Designing a minibinder against a fish IgE receptor alpha-like protein

The target is the high affinity immunoglobulin epsilon receptor subunit alpha-like isoform X2, from Percomorphaceae.

Target sequence: MILLCAHPQNVAAAFLEVIPKRLQFFEYEKVTFYYEGVFNCQVVKEHKGTIPCSPTSTGSSCTIGNIYPEDSGEWWCDAGGGRRSNSVNITVTAGSVILESPALPVMEGQTVSLHCRNKTTFSQLPAIFYKDGLFIRNSSAGNMTINSVSKSDEGYYKCSNSTTGESPESWLTVRVFAFLLRRQHQEQT

Starting binder, a minibinder of 66 residues: SEDEIIARLLYIAYNMKSADAAFFQLYLIVEEYDFENFSEKQQEIIKKLYQKFLKKANEEEKEKQQ

Folding the sequences together gives this model.
Amino acid sequence: MILLCAHPQNVAAAFLEVIPKRLQFFEYEKVTFYYEGVFNCQVVKEHKGTIPCSPTSTGSSCTIGNIYPEDSGEWWCDAGGGRRSNSVNITVTAGSVILESPALPVMEGQTVSLHCRNKTTFSQLPAIFYKDGLFIRNSSAGNMTINSVSKSDEGYYKCSNSTTGESPESWLTVRVFAFLLRRQHQEQT
Amino acid sequence: SEDEIIARLLYIAYNMKSADAAFFQLYLIVEEYDFENFSEKQQEIIKKLYQKFLKKANEEEKEKQQ
Repeated sequence: MILLCAHPQNVAAAFLEVIPKRLQFFEYEKVTFYYEGVFNCQVVKEHKGTIPCSPTSTGSSCTIGNIYPEDSGEWWCDAGGGRRSNSVNITVTAGSVILESPALPVMEGQTVSLHCRNKTTFSQLPAIFYKDGLFIRNSSAGNMTINSVSKSDEGYYKCSNSTTGESPESWLTVRVFAFLLRRQHQEQT
Repeated sequence: SEDEIIARLLYIAYNMKSADAAFFQLYLIVEEYDFENFSEKQQEIIKKLYQKFLKKANEEEKEKQQ
């Protein structure tokens, strides 16, 4: 009797990552999409087509040597037959400021850091952070931390440096498992 | 089946090196079933995996800030 492998057939999709692990990029950056394992899928951009991929020791790596604003949008890996990976929604700016934020959904209870990055300055600059268009914090160090995120932290974030401009917005996805919704409440059996 | 779900959970425990990948796969399992429909053993394993990878993710984040 042959047992099925622990790599189960009902795992729906490959897991697609972006390297660097963020959602905003300056024009001309090198950006790599990566997926692990034996999933043979084609990395695609909505309305544009596929990019070439090369095998690695642990999976496949699909690199854009110079990224442009036209590459902004939703990227995923198409496994055929209607199956696809998670999506990664990236923004490529010709501007001077990006927000570094989680590239993937975060779980409730996770600590999250946001960084305001300037194209031309290696030094950290003071930054102002916004959520859903509203001021939430300024930071002399150019970053902010959300300790133990909750669903209410979900939203669109951007940042600005006073001398260089504003970043694009990026969505922070916060996922909550059902057992966390009962937090410290008495359990009924 | 219960044994298949436990096998999937153990695969995550021993083969996922990234917290992001582990959470992705764990989320798929948990969303496929209502948490209340998992056995007590399955629920315990899910909670332990969640805490393991949450701790791993938070330690990585703390190290980035120092």

Every structure and every effect on binding here is a computed estimate, and none has been measured.

Step 1. We begin with Tyr11→Leu + Glu61→His. In the starting binder, our first parent, Tyr11 rests on target Ala6, while Glu61 lies against target Thr111 and hydrogen-bonds to the backbone and side chain of target Ser113. Predicted binding is essentially unchanged, so the parent stays. Leu11 makes no lasting contact, but His61 touches target Thr111 and Val112 and still bonds to Ser113, which suggests that this site can do without a negative charge.

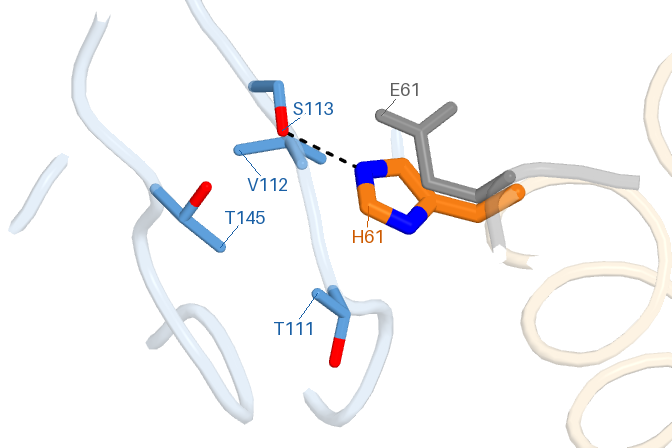
Glu61→His beside target Thr111, Val112 and Ser113, with the old side chain in gray, the new one in orange and target residues in blue. Dashes in these pictures mark polar contacts in a single prediction; only those that persist from model to model count as bonds in the text.

Step 2. Next comes Leu26→Trp + Tyr50→Leu. Leu26 touches target Phe177. Tyr50 sits among target Met107, Phe177, Phe179 and Leu180 and hydrogen-bonds to the backbone of target Glu108. The pair is predicted to bind worse. Trp26 keeps its contact, but Leu50 loses Met107 and the hydrogen bond, the binder shifts, and its Glu36 parts from target Arg182. Leucine may be too short for this patch, or tryptophan too bulky beside it.

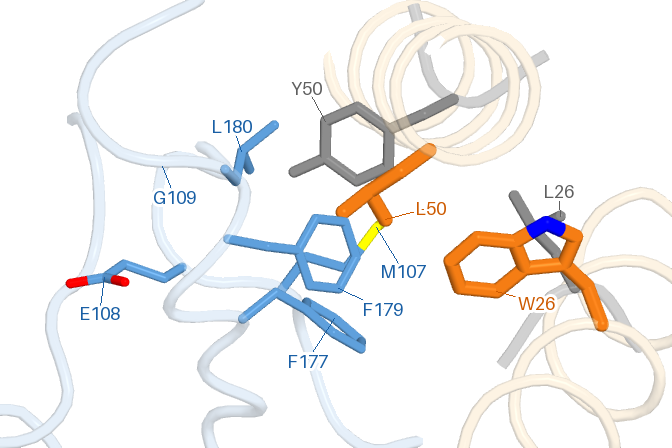
Tyr50→Leu and Leu26→Trp near target Met107, Phe177, Phe179 and Leu180.

Step 3. Tyr50→Phe + Leu54→His removes the hydroxyl that reaches target Glu108 and replaces a leucine lying on target Gly109 and Gln110. Predicted binding is weaker. Phe50 keeps the hydrophobic contacts without the hydrogen bond. His54 bonds to the backbone of target Glu108 and Gln110, while binder Asn58 loses its bond to Gly109. The new bonds apparently fail to repay those lost.

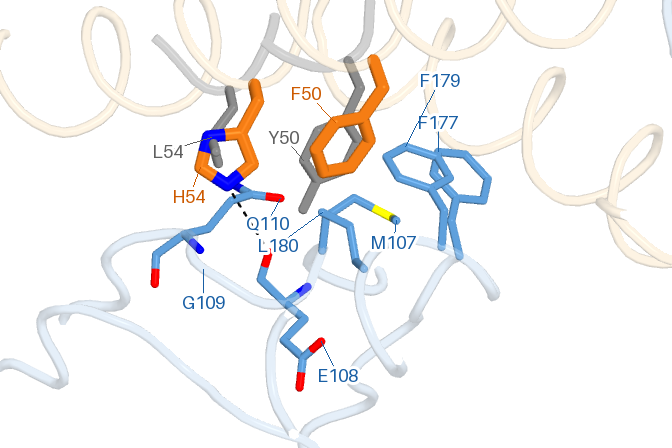
Tyr50→Phe and Leu54→His with target Glu108, Gly109, Gln110 and Phe177.

Step 4. In Tyr11→Ile + Asp20→His, the tyrosine rests on target Ala6, and the aspartate touches target Phe15 and Leu104 and forms a salt bridge with target Lys21. This is predicted to destabilize the complex. Ile11 finds target Val11, and His20 retains only Leu104. The missing salt bridge is a likely cause, since a mostly neutral histidine is a poor partner for lysine.

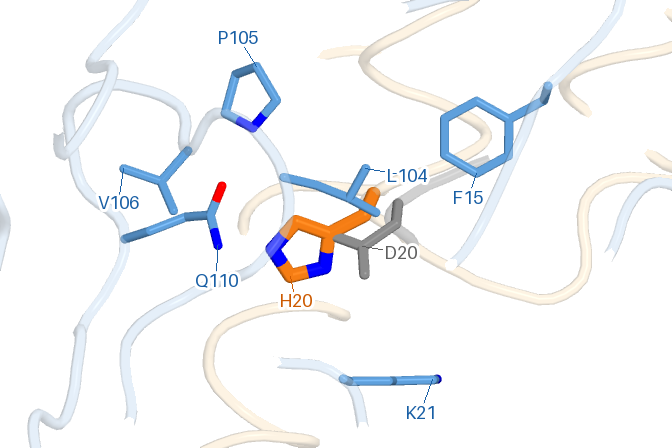
Asp20→His among target Phe15, Lys21 and Leu104.

Step 5. Ala57→Met + Glu61→Arg lengthens two side chains on the third helix, where Ala57 meets target Gln110 and Glu61 holds target Thr111 and Ser113. Predicted binding is far weaker. Both new residues merely graze the target, and the binder moves, losing the links from its Glu36 to target Arg182 and its Tyr50 to target Glu108. There may be too little room for this added bulk.

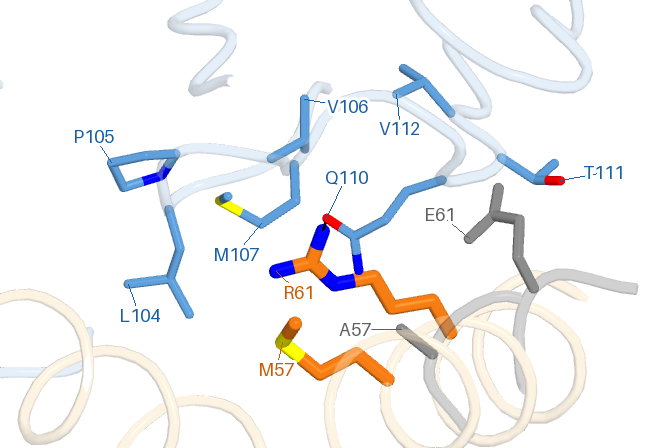
Glu61→Arg and Ala57→Met near target Val106, Gln110 and Thr111.

Step 6. Tyr27→Arg + Glu61→Arg again replaces the glutamate at target Ser113, along with a tyrosine lying against target Arg175 and Phe177. The design is predicted to bind much worse. Arg61 does bond to Ser113 here, but Arg27 brings its positive charge close to Arg175, and the salt bridges from binder Asp20 and Glu36 vanish. Repulsion is plausible, although Arg61, common to this step and the previous one, may share the blame.

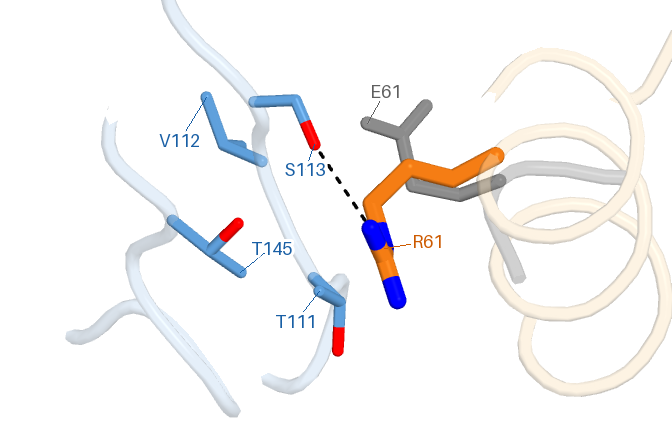
Glu61→Arg beside target Thr111, Val112 and Ser113.

Step 7. We turn to Arg8→Val + Ala21→Asn, whose original residues touch target Pro8 and Phe15, respectively. Predicted binding hardly moves, and we keep the parent. Val8 settles on target Val11 and Asn21 stays on Phe15, so both positions seem fairly tolerant.

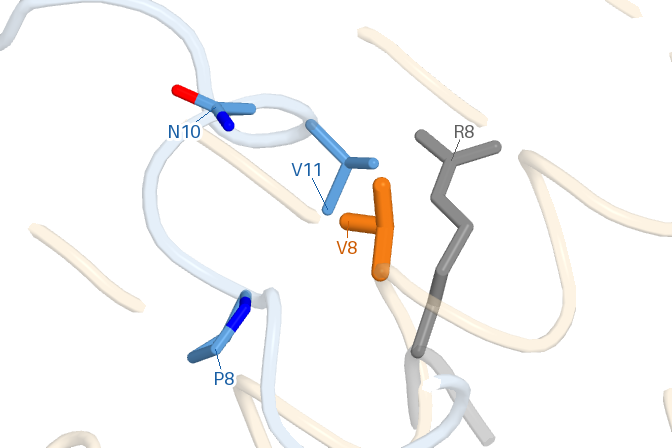
Arg8→Val near target Pro8, Asn10 and Val11.

Step 8. Phe24→Tyr + Leu26→Glu alters the second helix, where Phe24 contacts target Phe15 and Asn86, and Leu26 contacts target Phe177. The predicted complex is less stable. The binder repositions, with Tyr24 reaching target Phe15, Pro105, Met107, Arg175 and Phe177, while Glu26 loses touch with the target. A carboxylate is probably ill suited to the face of Phe177, though the two effects cannot be separated.

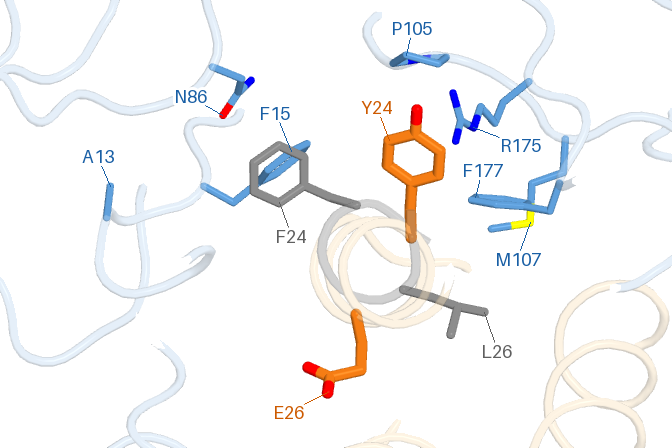
Phe24→Tyr and Leu26→Glu with target Phe15, Pro105, Met107 and Phe177.

Step 9. Now consider Leu54→Thr + Asn58→Gly. Leu54 covers target Gly109 and Gln110, and Asn58 touches Gln110 and hydrogen-bonds to the backbone of target Gly109 and Thr111. Predicted binding weakens. Neither replacement keeps a stable contact, and binder Tyr50 and Glu61 also lose their bonds to the target backbone. The shorter residues presumably cannot grip this loop, and glycine may loosen the helix.

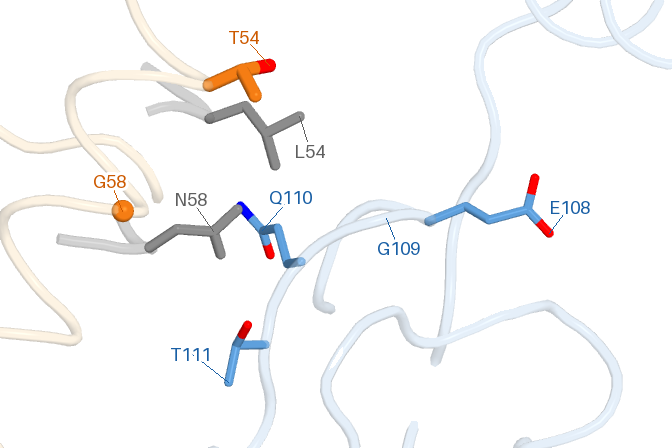
Asn58→Gly and Leu54→Thr along target Glu108, Gly109, Gln110 and Thr111.

Step 10. Phe35→Val + Leu54→Ala trims the side chains that meet target Phe179 and the target's Gly109–Gln110 stretch. The result is predicted to bind far worse. Val35 still reaches Phe179, but Ala54 comes away from the target, binder Ala57 leaves Gln110, and binder Asn58 loses its backbone bonds. Contact at position 54 may support its neighbors, and losing the ring at 35 may add to the cost.

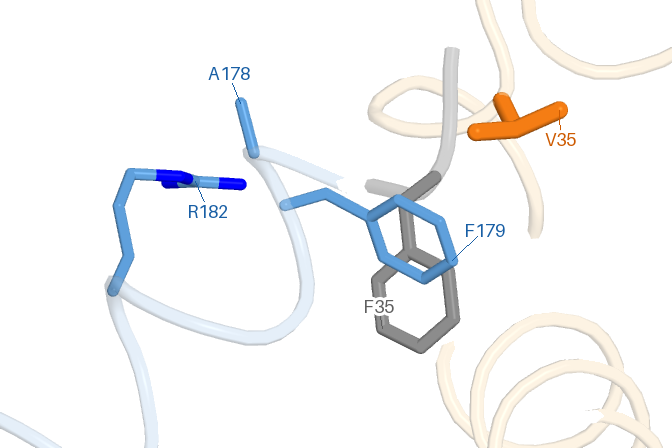
Phe35→Val beside target Ala178, Phe179 and Arg182.

Step 11. With Lys47→Phe + Leu54→Asp, we replace a lysine lying on target Phe179 and, again, the leucine on target Gly109 and Gln110. Predicted binding is about level, so the parent remains. In a shifted arrangement, Phe47 stays on Phe179 and Asp54 hydrogen-bonds to Gln110. Polar bonds can perhaps stand in for the leucine's packing, unless Phe47 is masking a loss.

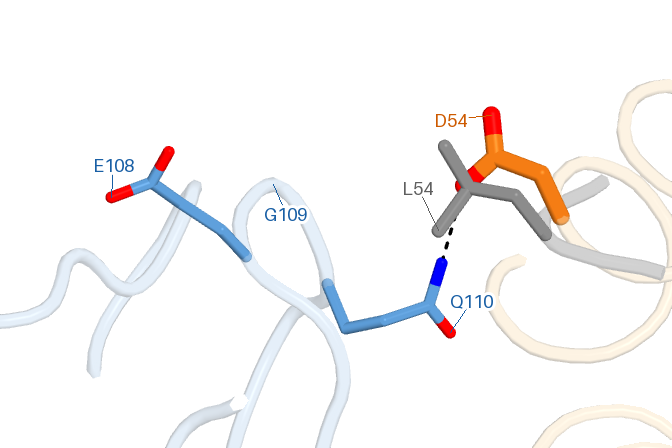
Leu54→Asp next to target Glu108, Gly109 and Gln110.

Step 12. Tyr27→Trp + Val30→Pro changes the tyrosine on target Arg175 and Phe177 and a valine that just brushes Phe177. This is predicted to destabilize the complex severely. Trp27 leaves Phe177 for target Pro105 while keeping Arg175, and Pro30 has no lasting contact. The displaced binder also loses the contact between its Tyr50 and Phe177, and its bridge to target Arg182. Proline, lacking a backbone NH, may well distort the helix.

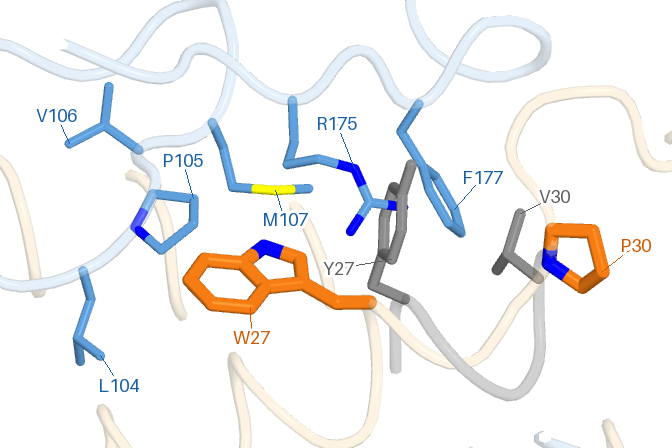
Tyr27→Trp and Val30→Pro near target Pro105, Arg175 and Phe177.

Step 13. In Ile46→Ala + Lys47→Glu, both original residues lie against target Phe179. Predicted binding is stronger, and this design becomes the parent. Ala46 only skims the ring, Glu47 stays on it, and binder Tyr11 and Gln25 pick up target Ala12. These contacts do not clearly explain the gain. Charge might, since target Arg183 is nearby and should prefer glutamate to lysine.

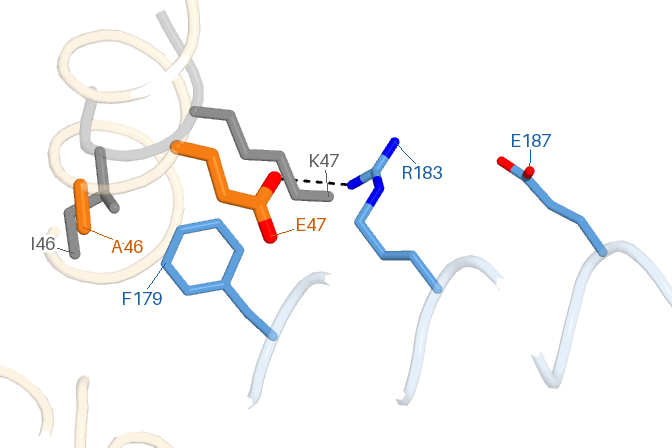
Lys47→Glu and Ile46→Ala with target Phe179, Arg183 and Glu187.

Step 14. On this parent we try Phe23→Val + Gln65→His. Phe23 contacts target Met107 and Phe177, and Gln65 hydrogen-bonds to target Ser113. Predicted binding is much the same, and neither substitution is kept. Val23 retains only Met107, and His65 touches Ser113 without the bond. The binder shifts, and new bonds from its Lys17 to target Tyr34 and its Ser18 to target Lys21 may compensate.

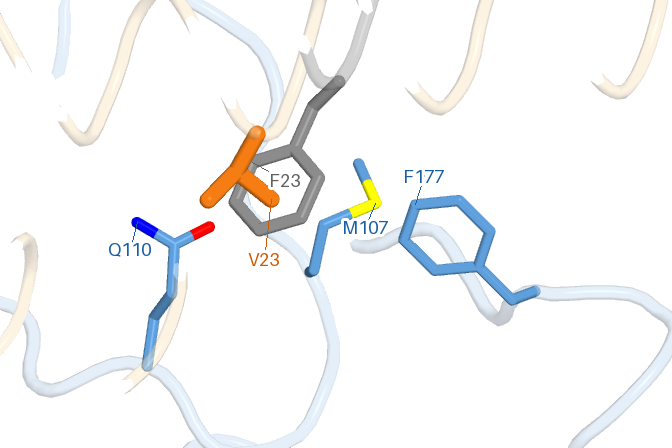
Phe23→Val near target Met107, Gln110 and Phe177.

Step 15. Gln25→Leu + Leu26→Ile involves a glutamine that touches target Ala12 and Ala13 and bonds to the latter's backbone, and the leucine on target Phe177. The variant is predicted to bind worse. Ile26 keeps Phe177, but Leu25 makes only glancing contacts, and binder Tyr11 loses target Pro8, Val11 and Ala12 as the binder moves. The lost hydrogen bond could matter, as could isoleucine's poorer fit in a helix.

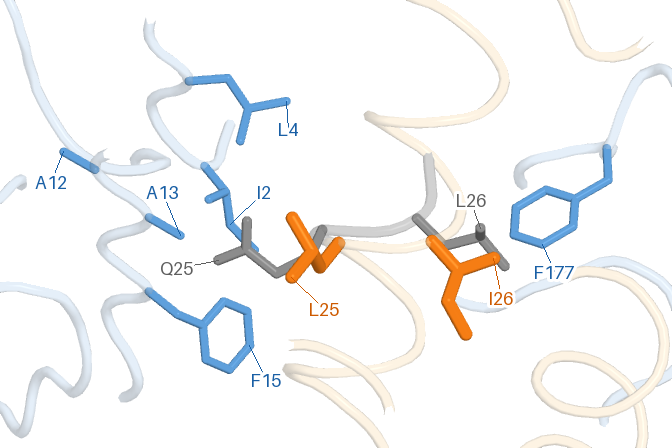
Gln25→Leu and Leu26→Ile with target Ala12, Ala13 and Phe177.

Step 16. Asp20→Arg + Lys56→Leu reverses the charge paired with target Lys21 and replaces a lysine with no stable target contact. Predicted binding is weaker. Leu56 also stays clear of the target. Arg20 forms a salt bridge with target Glu17 but sits close to the like charge of Lys21. Together with step 4, this suggests that position 20 prefers an acid.

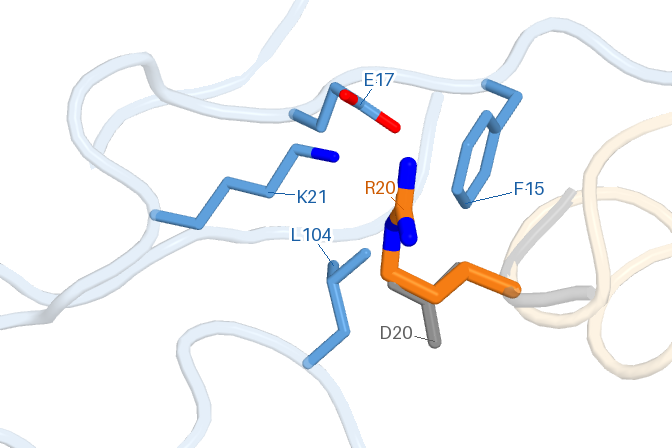
Asp20→Arg among target Phe15, Glu17, Lys21 and Leu104.

Step 17. Phe23→Leu + Phe24→Tyr changes neighboring rings, the first on target Met107 and Phe177, the second on target Ala13, Phe15 and Asn86. The pair is predicted to stabilize the complex and is carried forward as the parent. Leu23 keeps both partners and adds target Gln110, while Tyr24 lies on target Phe15 and Pro105. Hydrogen bonds appear from binder Tyr11 to target Glu36 and binder Ser18 to target Lys21. The helix may be better seated, but Tyr24 also featured in the weaker prediction of step 8, so neither substitution earns the credit alone.

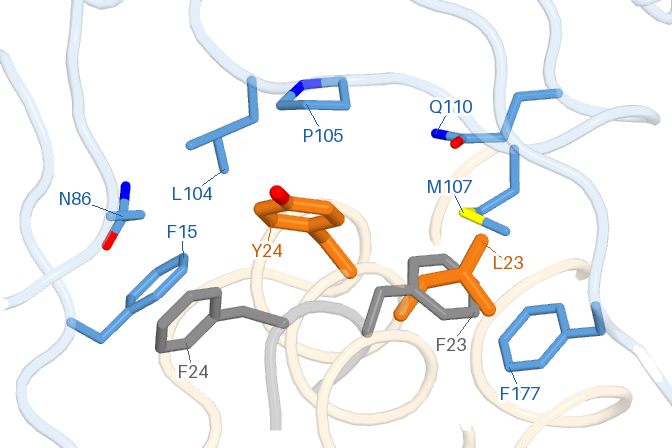
Phe24→Tyr and Phe23→Leu with target Phe15, Pro105, Met107, Gln110 and Phe177.

Step 18. In Arg8→Ser + Tyr27→Ile, the arginine touches target Val11, and the tyrosine spans target Met107, Arg175, Val176 and Phe177. Predicted binding is weaker, so the parent stands. Ser8 scarcely reaches Val11, Ile27 keeps only Met107 and Phe177, and binder Leu23 slips off Phe177. A new salt bridge from binder Glu31 to target Arg175 apparently cannot make up for the lost coverage.

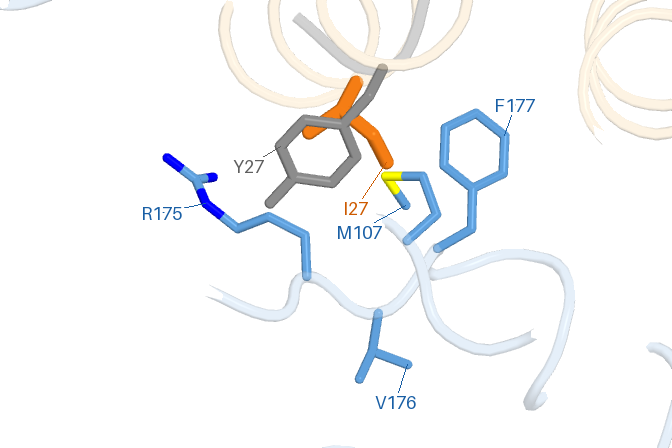
Tyr27→Ile beside target Met107, Arg175, Val176 and Phe177.

The best design overall is that of step 17, carrying Phe23→Leu + Phe24→Tyr + Ile46→Ala + Lys47→Glu. It is predicted to bind better than the starting binder, and its interface is modelled with confidence.

Final sequence: SEDEIIARLLYIAYNMKSADAALYQLYLIVEEYDFENFSEKQQEIAEKLYQKFLKKANEEEKEKQQ

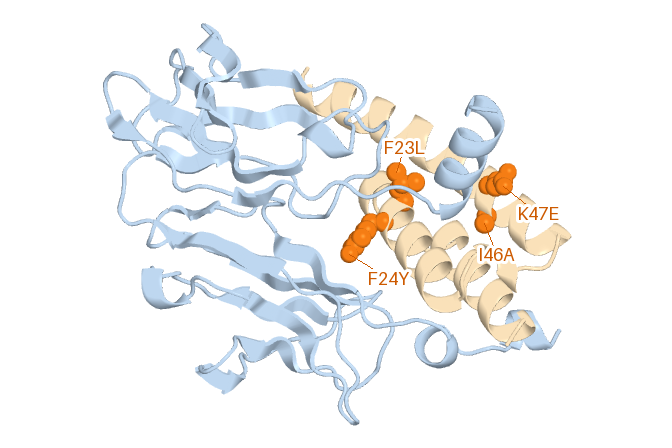
The whole final complex, with the target in pale blue, the binder in pale orange and the side chains that differ from the start as orange spheres.

So what does this target want? Since substitutions always came in pairs, each preference is an inference. The predictions favor hydrophobic cover for target Met107, Phe177, Phe179 and Leu180, supplied by binder Leu23, Leu26, Tyr27, Val30, Phe35 and Tyr50, with Tyr24 on target Phe15 and Pro105. Every design that replaces Leu26, Tyr27 or Tyr50 is predicted to bind worse.

Around that core, the predictions favor acids facing the target's basic residues. In the final model, binder Asp20 pairs with target Lys21, binder Glu36 with target Arg182, and binder Glu47 with target Arg183. Along target Gly109 to Ser113, they favor leucine at binder position 54, or possibly aspartate, followed by hydrogen-bonding residues such as Asn58 and Glu61. The binder's positions 8, 21 and 65 look more forgiving.

Finally, the predictions argue against arginine at binder positions 20, 27 and 61, an acid at 26, proline at 30, and side chains at 54 and 58 too short to reach the target's loop.